The target was a nuclear transport factor 2 family protein from Alphaproteobacteria, or possibly one domain of it. Its binding site consisted mostly of loops, where hydrophobic side chains lay among acidic ones and accessible backbone groups.

Target sequence: MYDHSISVEDRAEITELYARYCQYADLCDGEKWAGCFAEDGVFSPSLGPGAGNTYRGREALAGFIAAPERVPLENRHWNTALTLERVGADVSAVCYAFLLRVAGVETPQILGSVTYRDLLTKESGSWRFKERRPTKDS

Starting design, an 84-residue minibinder: SDRIREYFRRMRRALRAIRGDPELFRIAKDNMRAFIDANSDAIDEEASRNPHLRDFLRAFERAEDSDDFDDSEILERKIEEYLR

Modelled complex:
């Protein structure tokens, strides 16, 4: 059910957060990507490099996405099918995501599919990921 | 051993994709710097045996000191020479 306790403005801002997350990840922009997270934000990747690890805090997050084994614009992140529920001052989200390889291939290849369970918080006037946890769909 | 060459194959594709965008070129330069620093021993060894990699490294240092995005085509060409 649509959660009417979440304003249209907050929903629009959260949608933009997910879009920026994907684009900054595709660019391997460590500072901007880590800025999508709260200062103590947590990410647990289940696809690609770092799968199975947990990254805490903006320094670790920036290093994860800007790691030199990641070359910009090789992949395309898609996050979609977003549902939101209010949890106190925060927002809980469920999202489908998949990762494509788009460089060096004749057709885009699906590298994997996950369901993300996210906790979002408003920090310094902006919605950010407090925690992002995957479940692989295979 | 061929980790260095594979990275530069990937980076050549990225440089082609970002042509004409100075902000994306800055990101690519940061990526190359991070790779070179993380693999400095291997880079030094490869450069000792391959003058094309030495030529690239020199051009890259000049590109790091510049805001000129035309350097992306120069770097792409130097990578092609190294990979040949």
């Amino acid at each position: 059910m649509y959660d009417h306790s979440i304003s249209v403005e907050d929903r629009a801002e959260i949608t933009e957060l997910y879009a920026r997350y994907c684009q900054y990840a595709d660019l391997c922009d460590g500072e901007k990507w880590a800025g999508c997270f709260a200062e103590d934000g947590v990410f647990s990747p289940s696809l690609g490099p770092g799968a199975g690890n947990t990254y805490r805090g903006r320094e670790a997050l920036a290093g994860f996405i800007a790691a030199p084994e990641r070359v910009p614009l090789e992949n395309r992140h898609w996050n979609t099918a977003l549902t939101l529920e209010r949890v106190g001052a925060d927002v809980s989200a469920v999202c489908y995501a998949f990762l494509l390889r788009v460089a060096g291939v004749e057709t885009p290849q699906i590298l994997g599919s996950v369901t993300y369970r996210d906790l979002l918080t408003k920090e310094s006037g902006s919605w950010r990921f407090k925690e992002r946890r995957p479940t692989k769909d295979s | 051993s061929d980790r260095i060459r594979e990275y530069f194959r990937r980076m050549r594709r990225a440089l082609r994709a970002i042509r004409g965008d100075p902000e994306l070129f800055r990101i690519a330069k940061d990526n190359m710097r991070a790779f070179i620093d993380a693999n400095s021993d291997a880079i030094d060894e490869e450069a000792s045996r391959n003058p094309h990699l030495r030529d690239f490294l020199r051009a890259f240092e000049r590109a790091e000191d510049s805001d000129d995005f035309d350097d992306s085509e120069i770097l792409e060409r130097k990578i092609e020479e190294y990979l040949r």

On the binder's first helix, Tyr7 and Arg10 rested against target Val71, and Arg13 against Gly104. On its second, Leu24 and Ile27 met target Leu27, while Asn31 met Pro72. All structures and binding outcomes here were computed, and none was measured experimentally.

## Candidate 1: Y7K, R10M

Predicted binding deteriorated sharply after Y7K and R10M. Binder Tyr7 had covered target Val71, and binder Arg10 had formed a salt bridge to target Glu74 and a hydrogen bond to the Glu69 backbone. Methionine can reproduce neither bond, a plausible cost, though the variant could not be placed reliably.

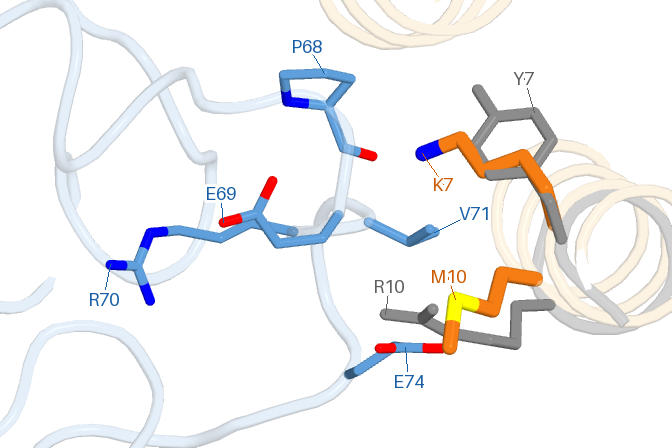
R10M and Y7K overlaid on the earlier pose near target Val71 and Glu74, with old side chains gray, new ones orange and target residues blue. These views use one predicted model apiece and draw its polar contacts as dashes; the description keeps to bonds found in a majority of the models.

## Candidate 2: R13Y, A34P, F35L

R13Y, A34P and F35L produced much weaker predicted binding. Binder Arg13 had lain against target Gly104, while Ala34 and Phe35 had grazed Pro68. No dependable complex emerged. Proline may have disrupted the second helix, but its effect was not isolated.

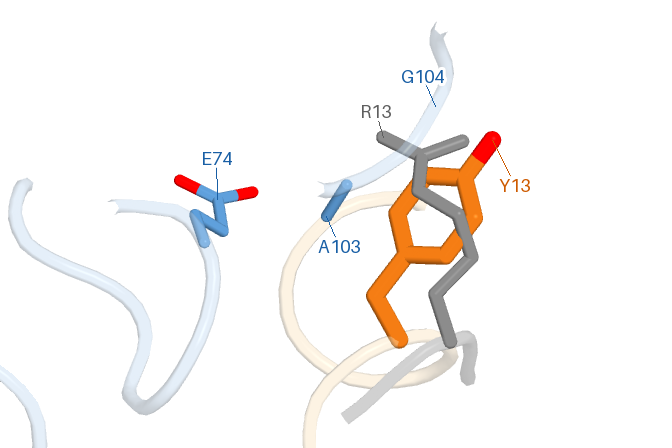
R13Y overlaid on the earlier pose near target Ala103 and Gly104.

## Candidate 3: L24Y, F35L

Between the L24Y, F35L variant and the starting design, the predicted advantage went heavily to the start. Binder Leu24 had made a hydrophobic contact with target Leu27, where tyrosine may have fitted poorly. The variant's placement was uncertain, however, and losing the binder's Phe35 ring could also have mattered.

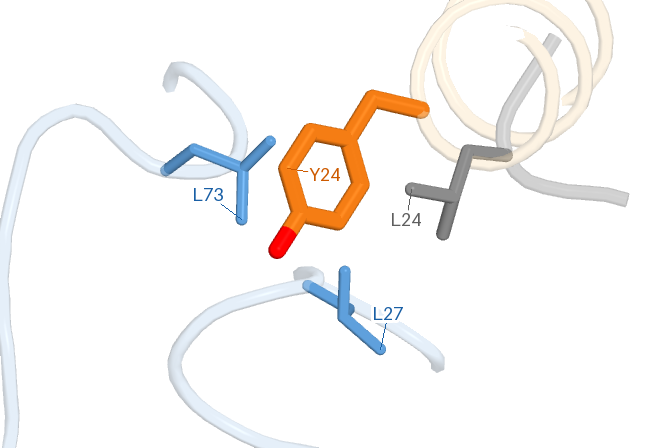
L24Y beside target Leu27 and Leu73.

## Candidate 4: M11Q, L24M

In simulations, the M11Q, L24M variant was predicted to bind far less favorably than the starting design, with no clear docking position. Binder Met11 had brushed target Val71 and Pro72, a nonpolar surface that glutamine probably suited less well. The binder's contact with target Leu27 may also have suffered.

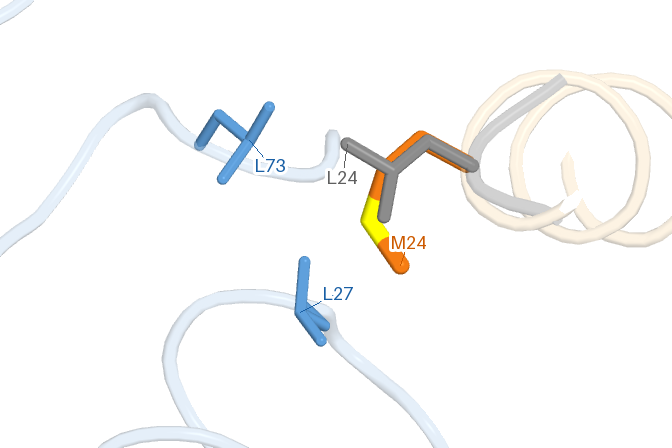
L24M overlaid on the earlier pose near target Leu27 and Leu73.

## Candidate 5: A17L, A38E

A17L and A38E yielded a binder predicted to grip the target more firmly. Both alanines had scarcely reached it. Now Leu17 packed against target Leu73 and Glu38 against Pro68, suggesting that longer side chains filled gaps. Binder Arg13 also shifted from target Gly104 to Ala103 and hydrogen-bonded to the Leu73 backbone. Both substitutions were carried forward.

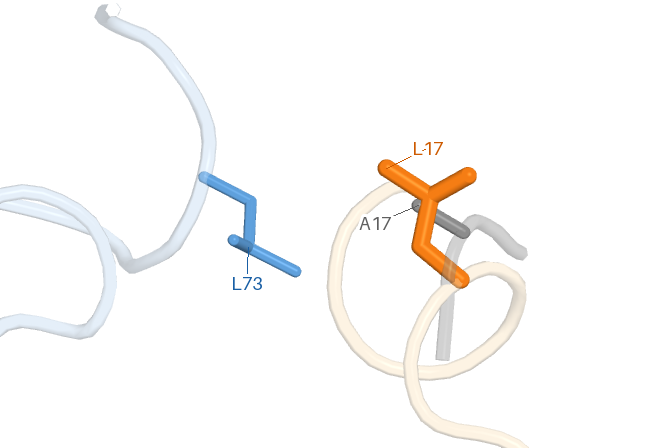
A17L beside target Leu73.

## Candidate 6: Y7V, M11R

After Y7V and M11R, modelled binding fell far below that of the best design so far. Binder Tyr7 had covered target Val71, with Met11 close by. Shrinking one and charging the other plausibly spoiled this hydrophobic patch, though there was no trustworthy structure to confirm it.

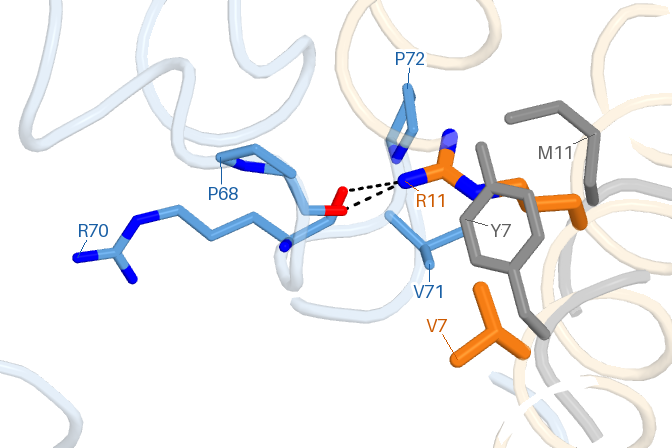
M11R and Y7V near target Val71 and Pro72.

## Candidate 7: L17V, F35S

What L17V and F35S produced was much weaker predicted binding, without a well-defined complex. Binder Leu17 had leaned on target Leu73, and Phe35 had skimmed Pro68. Both replacements are smaller and less helix-friendly, so either could have undermined the interface or the fold.

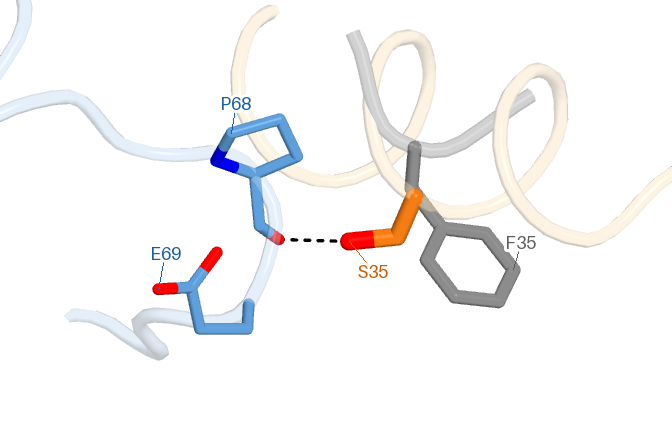
F35S near target Pro68 and Glu69.

## Candidate 8: Y7K, R10Y

Against Y7K with R10Y, the best design so far held a large computed advantage. The variant found no convincing position. As in candidate 1, the binder gave up both the Tyr7 ring on target Val71 and the charge that paired with target Glu74, so these losses could not be weighed separately.

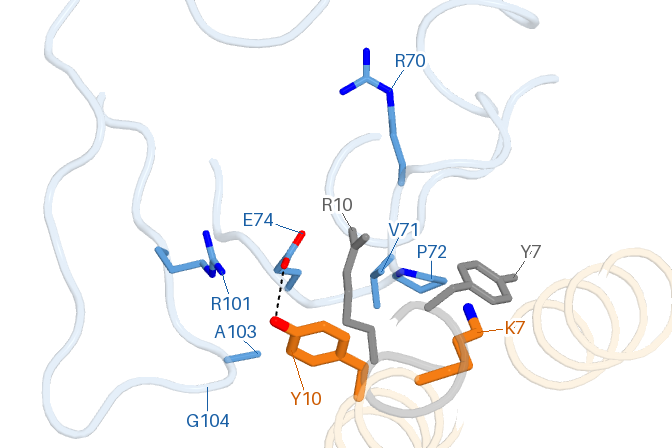
R10Y and Y7K near target Val71 and Glu74.

## Candidate 9: L24R, A34R, N39Y

The L24R, A34R, N39Y variant was predicted to bind more favorably than the best design so far. Binder Asn39 had lacked a lasting contact, whereas Tyr39 offered target Glu69 both packing and a hydrogen bond, a likely contributor. Binder Arg24 still met target Leu27, and Arg34 only grazed Ala66 and Pro68. Binder Met11 settled onto target Val71, while Asn31 lost its hydrogen bond to the target's Arg70 backbone. All three substitutions were kept.

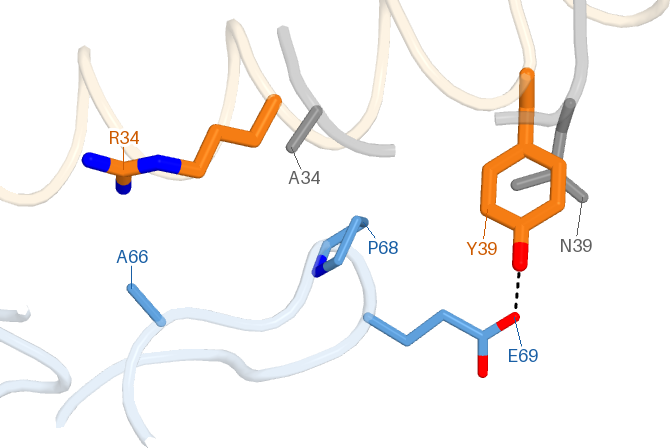
A34R and N39Y near target Ala66, Pro68 and Glu69.

## Candidate 10: Y7F, R34M

Y7F and R34M gave a binder expected to hold the target less firmly. Phe7 stayed on target Val71, and Met34 packed against target Ala66, Ala67 and Pro68, but binder Ile27 left target Leu27. That loss, or the missing hydroxyl or charge, may have outweighed the added packing.

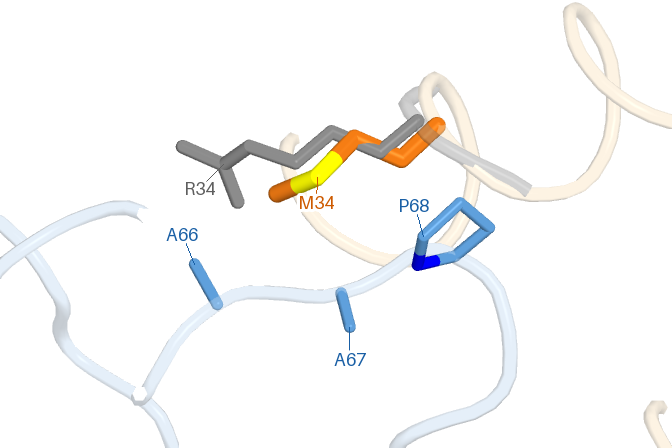
R34M beside target Ala66, Ala67 and Pro68.

## Candidate 11: A14V, L17A, E38A

Computed binding deteriorated after A14V, L17A and E38A. Binder Val14 reached target Val71, Leu73 and Glu74, and Ala38 still met Pro68. However, Ala17 lost hold of target Leu73, binder Arg13 lost its hydrogen bond there, and binder Glu23 lost a salt bridge to target Lys32. The losses apparently dominated.

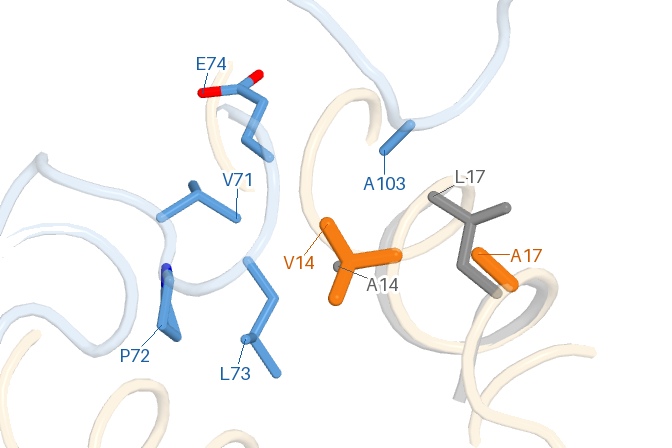
A14V and L17A near target Val71 and Leu73, with the old binder overlaid on the new pose.

## Candidate 12: M11L, L17V

M11L and L17V resulted in far weaker predicted binding. Binder Met11 had fitted against target Val71 and Pro72, whereas Leu11 only skimmed Val71, perhaps because its branched chain lacked methionine's reach. Binder Val17 still met target Leu73, but Arg13's hydrogen bond to that residue disappeared.

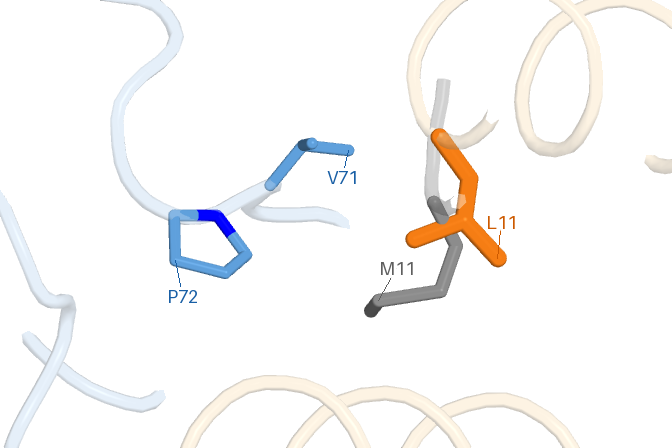
M11L beside target Val71 and Pro72.

## Candidate 13: M11L, F35L

Comparing M11L plus F35L with the best design so far, the prediction strongly favored the latter. Binder Met11 and Phe35 had by now been supporting the target loop from Pro68 to Pro72. The variant could not be docked with confidence, suggesting that shape mattered as well as hydrophobicity.

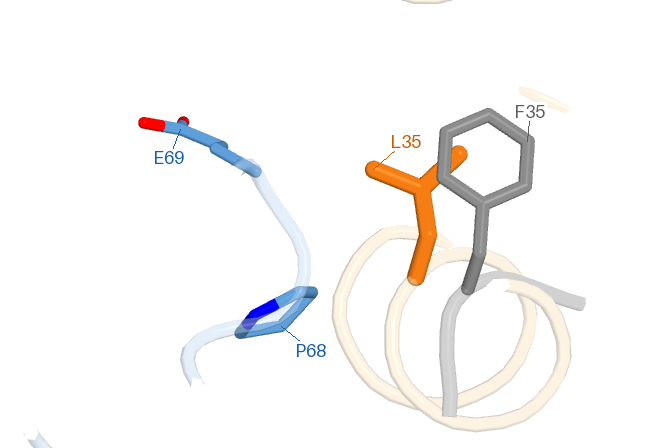
F35L near target Pro68 and Glu69.

## Candidate 14: R3E, Y39H

In the modelled complex, the R3E, Y39H variant bound less favorably. Binder His39 kept the hydrogen bond to target Glu69 but not tyrosine's packing, and binder Glu3 put a probably repulsive negative charge near that same glutamate. Binder Met11 also slipped off target Val71.

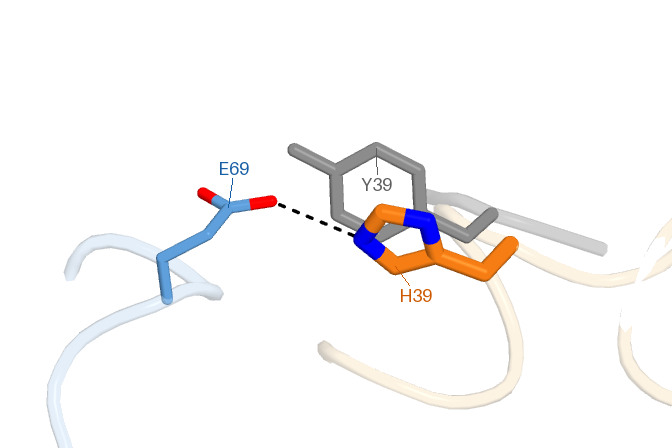
Y39H beside target Glu69.

## Candidate 15: R3K, N31I, E38M

R3K, N31I and E38M yielded a looser predicted grip. Binder Ile31 kept target Pro72 and added Cys28, Met38 stayed on target Pro68, and Lys3 made no persistent contact. Binder Ile27 parted from target Leu27, so bulk at position 31 may have displaced neighboring packing.

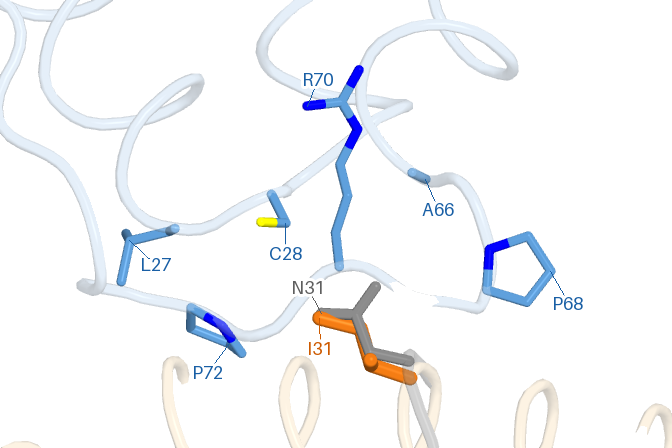
N31I near target Leu27, Cys28 and Pro72.

## Candidate 16: M11I, A14L, Y39N

Predicted binding worsened greatly after M11I, A14L and Y39N. Binder Leu14 spread over target Val71, Pro72 and Leu73, but Ile11 hardly reached Val71 and Asn39 let go of target Glu69. Those losses could have masked any benefit from leucine.

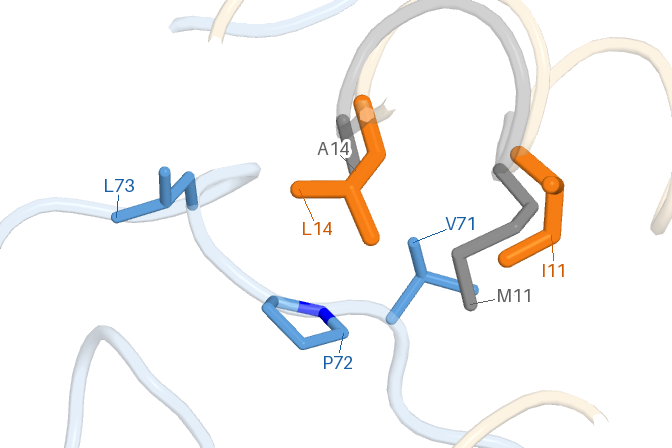
A14L and M11I beside target Val71, Pro72 and Leu73.

## Candidate 17: R24L, Y39N

The reversions R24L and Y39N produced much weaker computed binding. Binder Leu24 met target Leu27 as arginine had, but Asn39 lost target Glu69 and Met11 left target Val71. New hydrogen bonds to the target backbone at Arg70 and Val102 did not compensate. This supported a role for binder Tyr39 without isolating it.

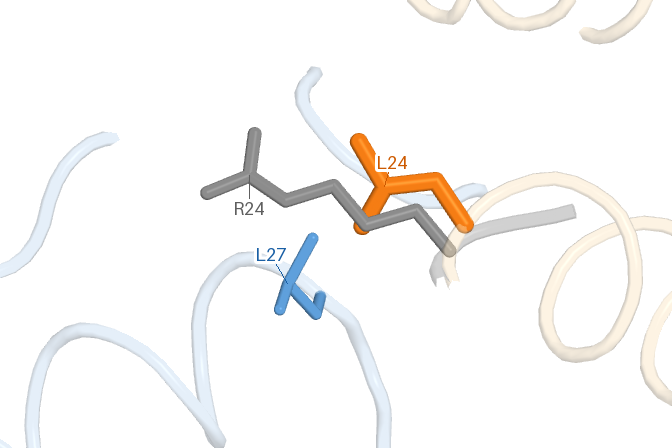
R24L beside target Leu27.

## Candidate 18: A14V, N31G

For A14V and N31G against the best design so far, the predicted advantage went to the variant. Binder Ala14 had only brushed the loop, whereas Val14 nestled against target Val71, Leu73 and Glu74. Binder Leu17, absent in candidate 11, moved from target Leu73 to Val102 and Ala103. This packing apparently outweighed Gly31's fainter contact with target Pro72 and the loss of the binder's Arg13 hydrogen bond and Glu23 salt bridge. Both substitutions were kept.

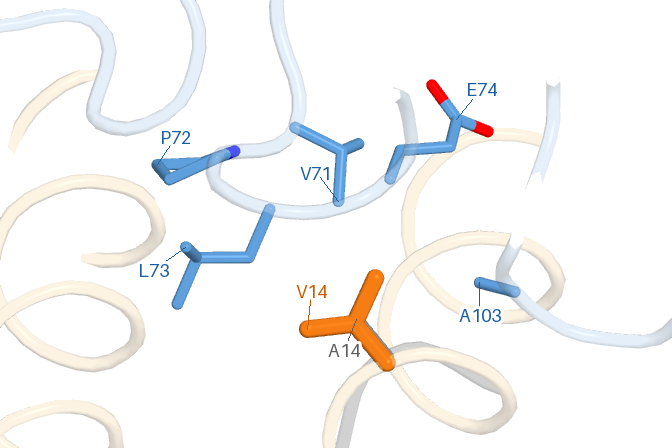
A14V near target Val71, Leu73 and Glu74, with the old binder overlaid on the new pose.

## What the predictions favored

Candidate 18 was the best overall, with far better predicted binding than the start. It carried A14V, A17L, L24R, N31G, A34R, A38E and N39Y.

Final sequence: SDRIREYFRRMRRVLRLIRGDPERFRIAKDGMRRFIDEYSDAIDEEASRNPHLRDFLRAFERAEDSDDFDDSEILERKIEEYLR

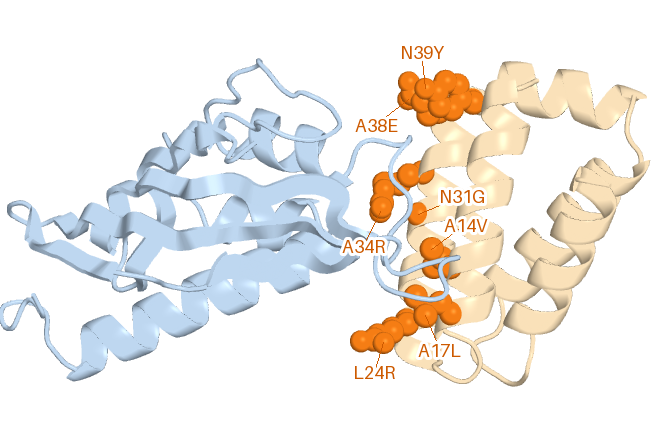
The final complex, with the target pale blue, the binder pale orange and side chains that differ from the start as orange spheres.

The predictions favored covering the target loop from Pro68 to Glu74 with both helices, although substitutions always came in groups, so individual preferences remained inferences. On the first helix, aromatic Tyr7, flexible Met11 and compact Val14 surrounded target Val71. Positively charged Arg10 paired with target Glu74, while Arg13 and hydrophobic Leu17 covered the target's Val102 to Gly104 loop.

On the second helix, the models favored hydrophobic Ile27 against target Leu27, Pro72 and Leu73, and Tyr39, a ring able to hydrogen-bond, at target Glu69. Binder Arg34 hydrogen-bonded to the target's Ala66 backbone, and Glu38 rested on target Pro68.

The predictions disfavored every combination that replaced binder Tyr7, Arg10, Met11, Phe35 or Tyr39, shortened Leu17, or put an acid at position 3 near target Glu69. They favored added packing chiefly when those side chains stayed in place.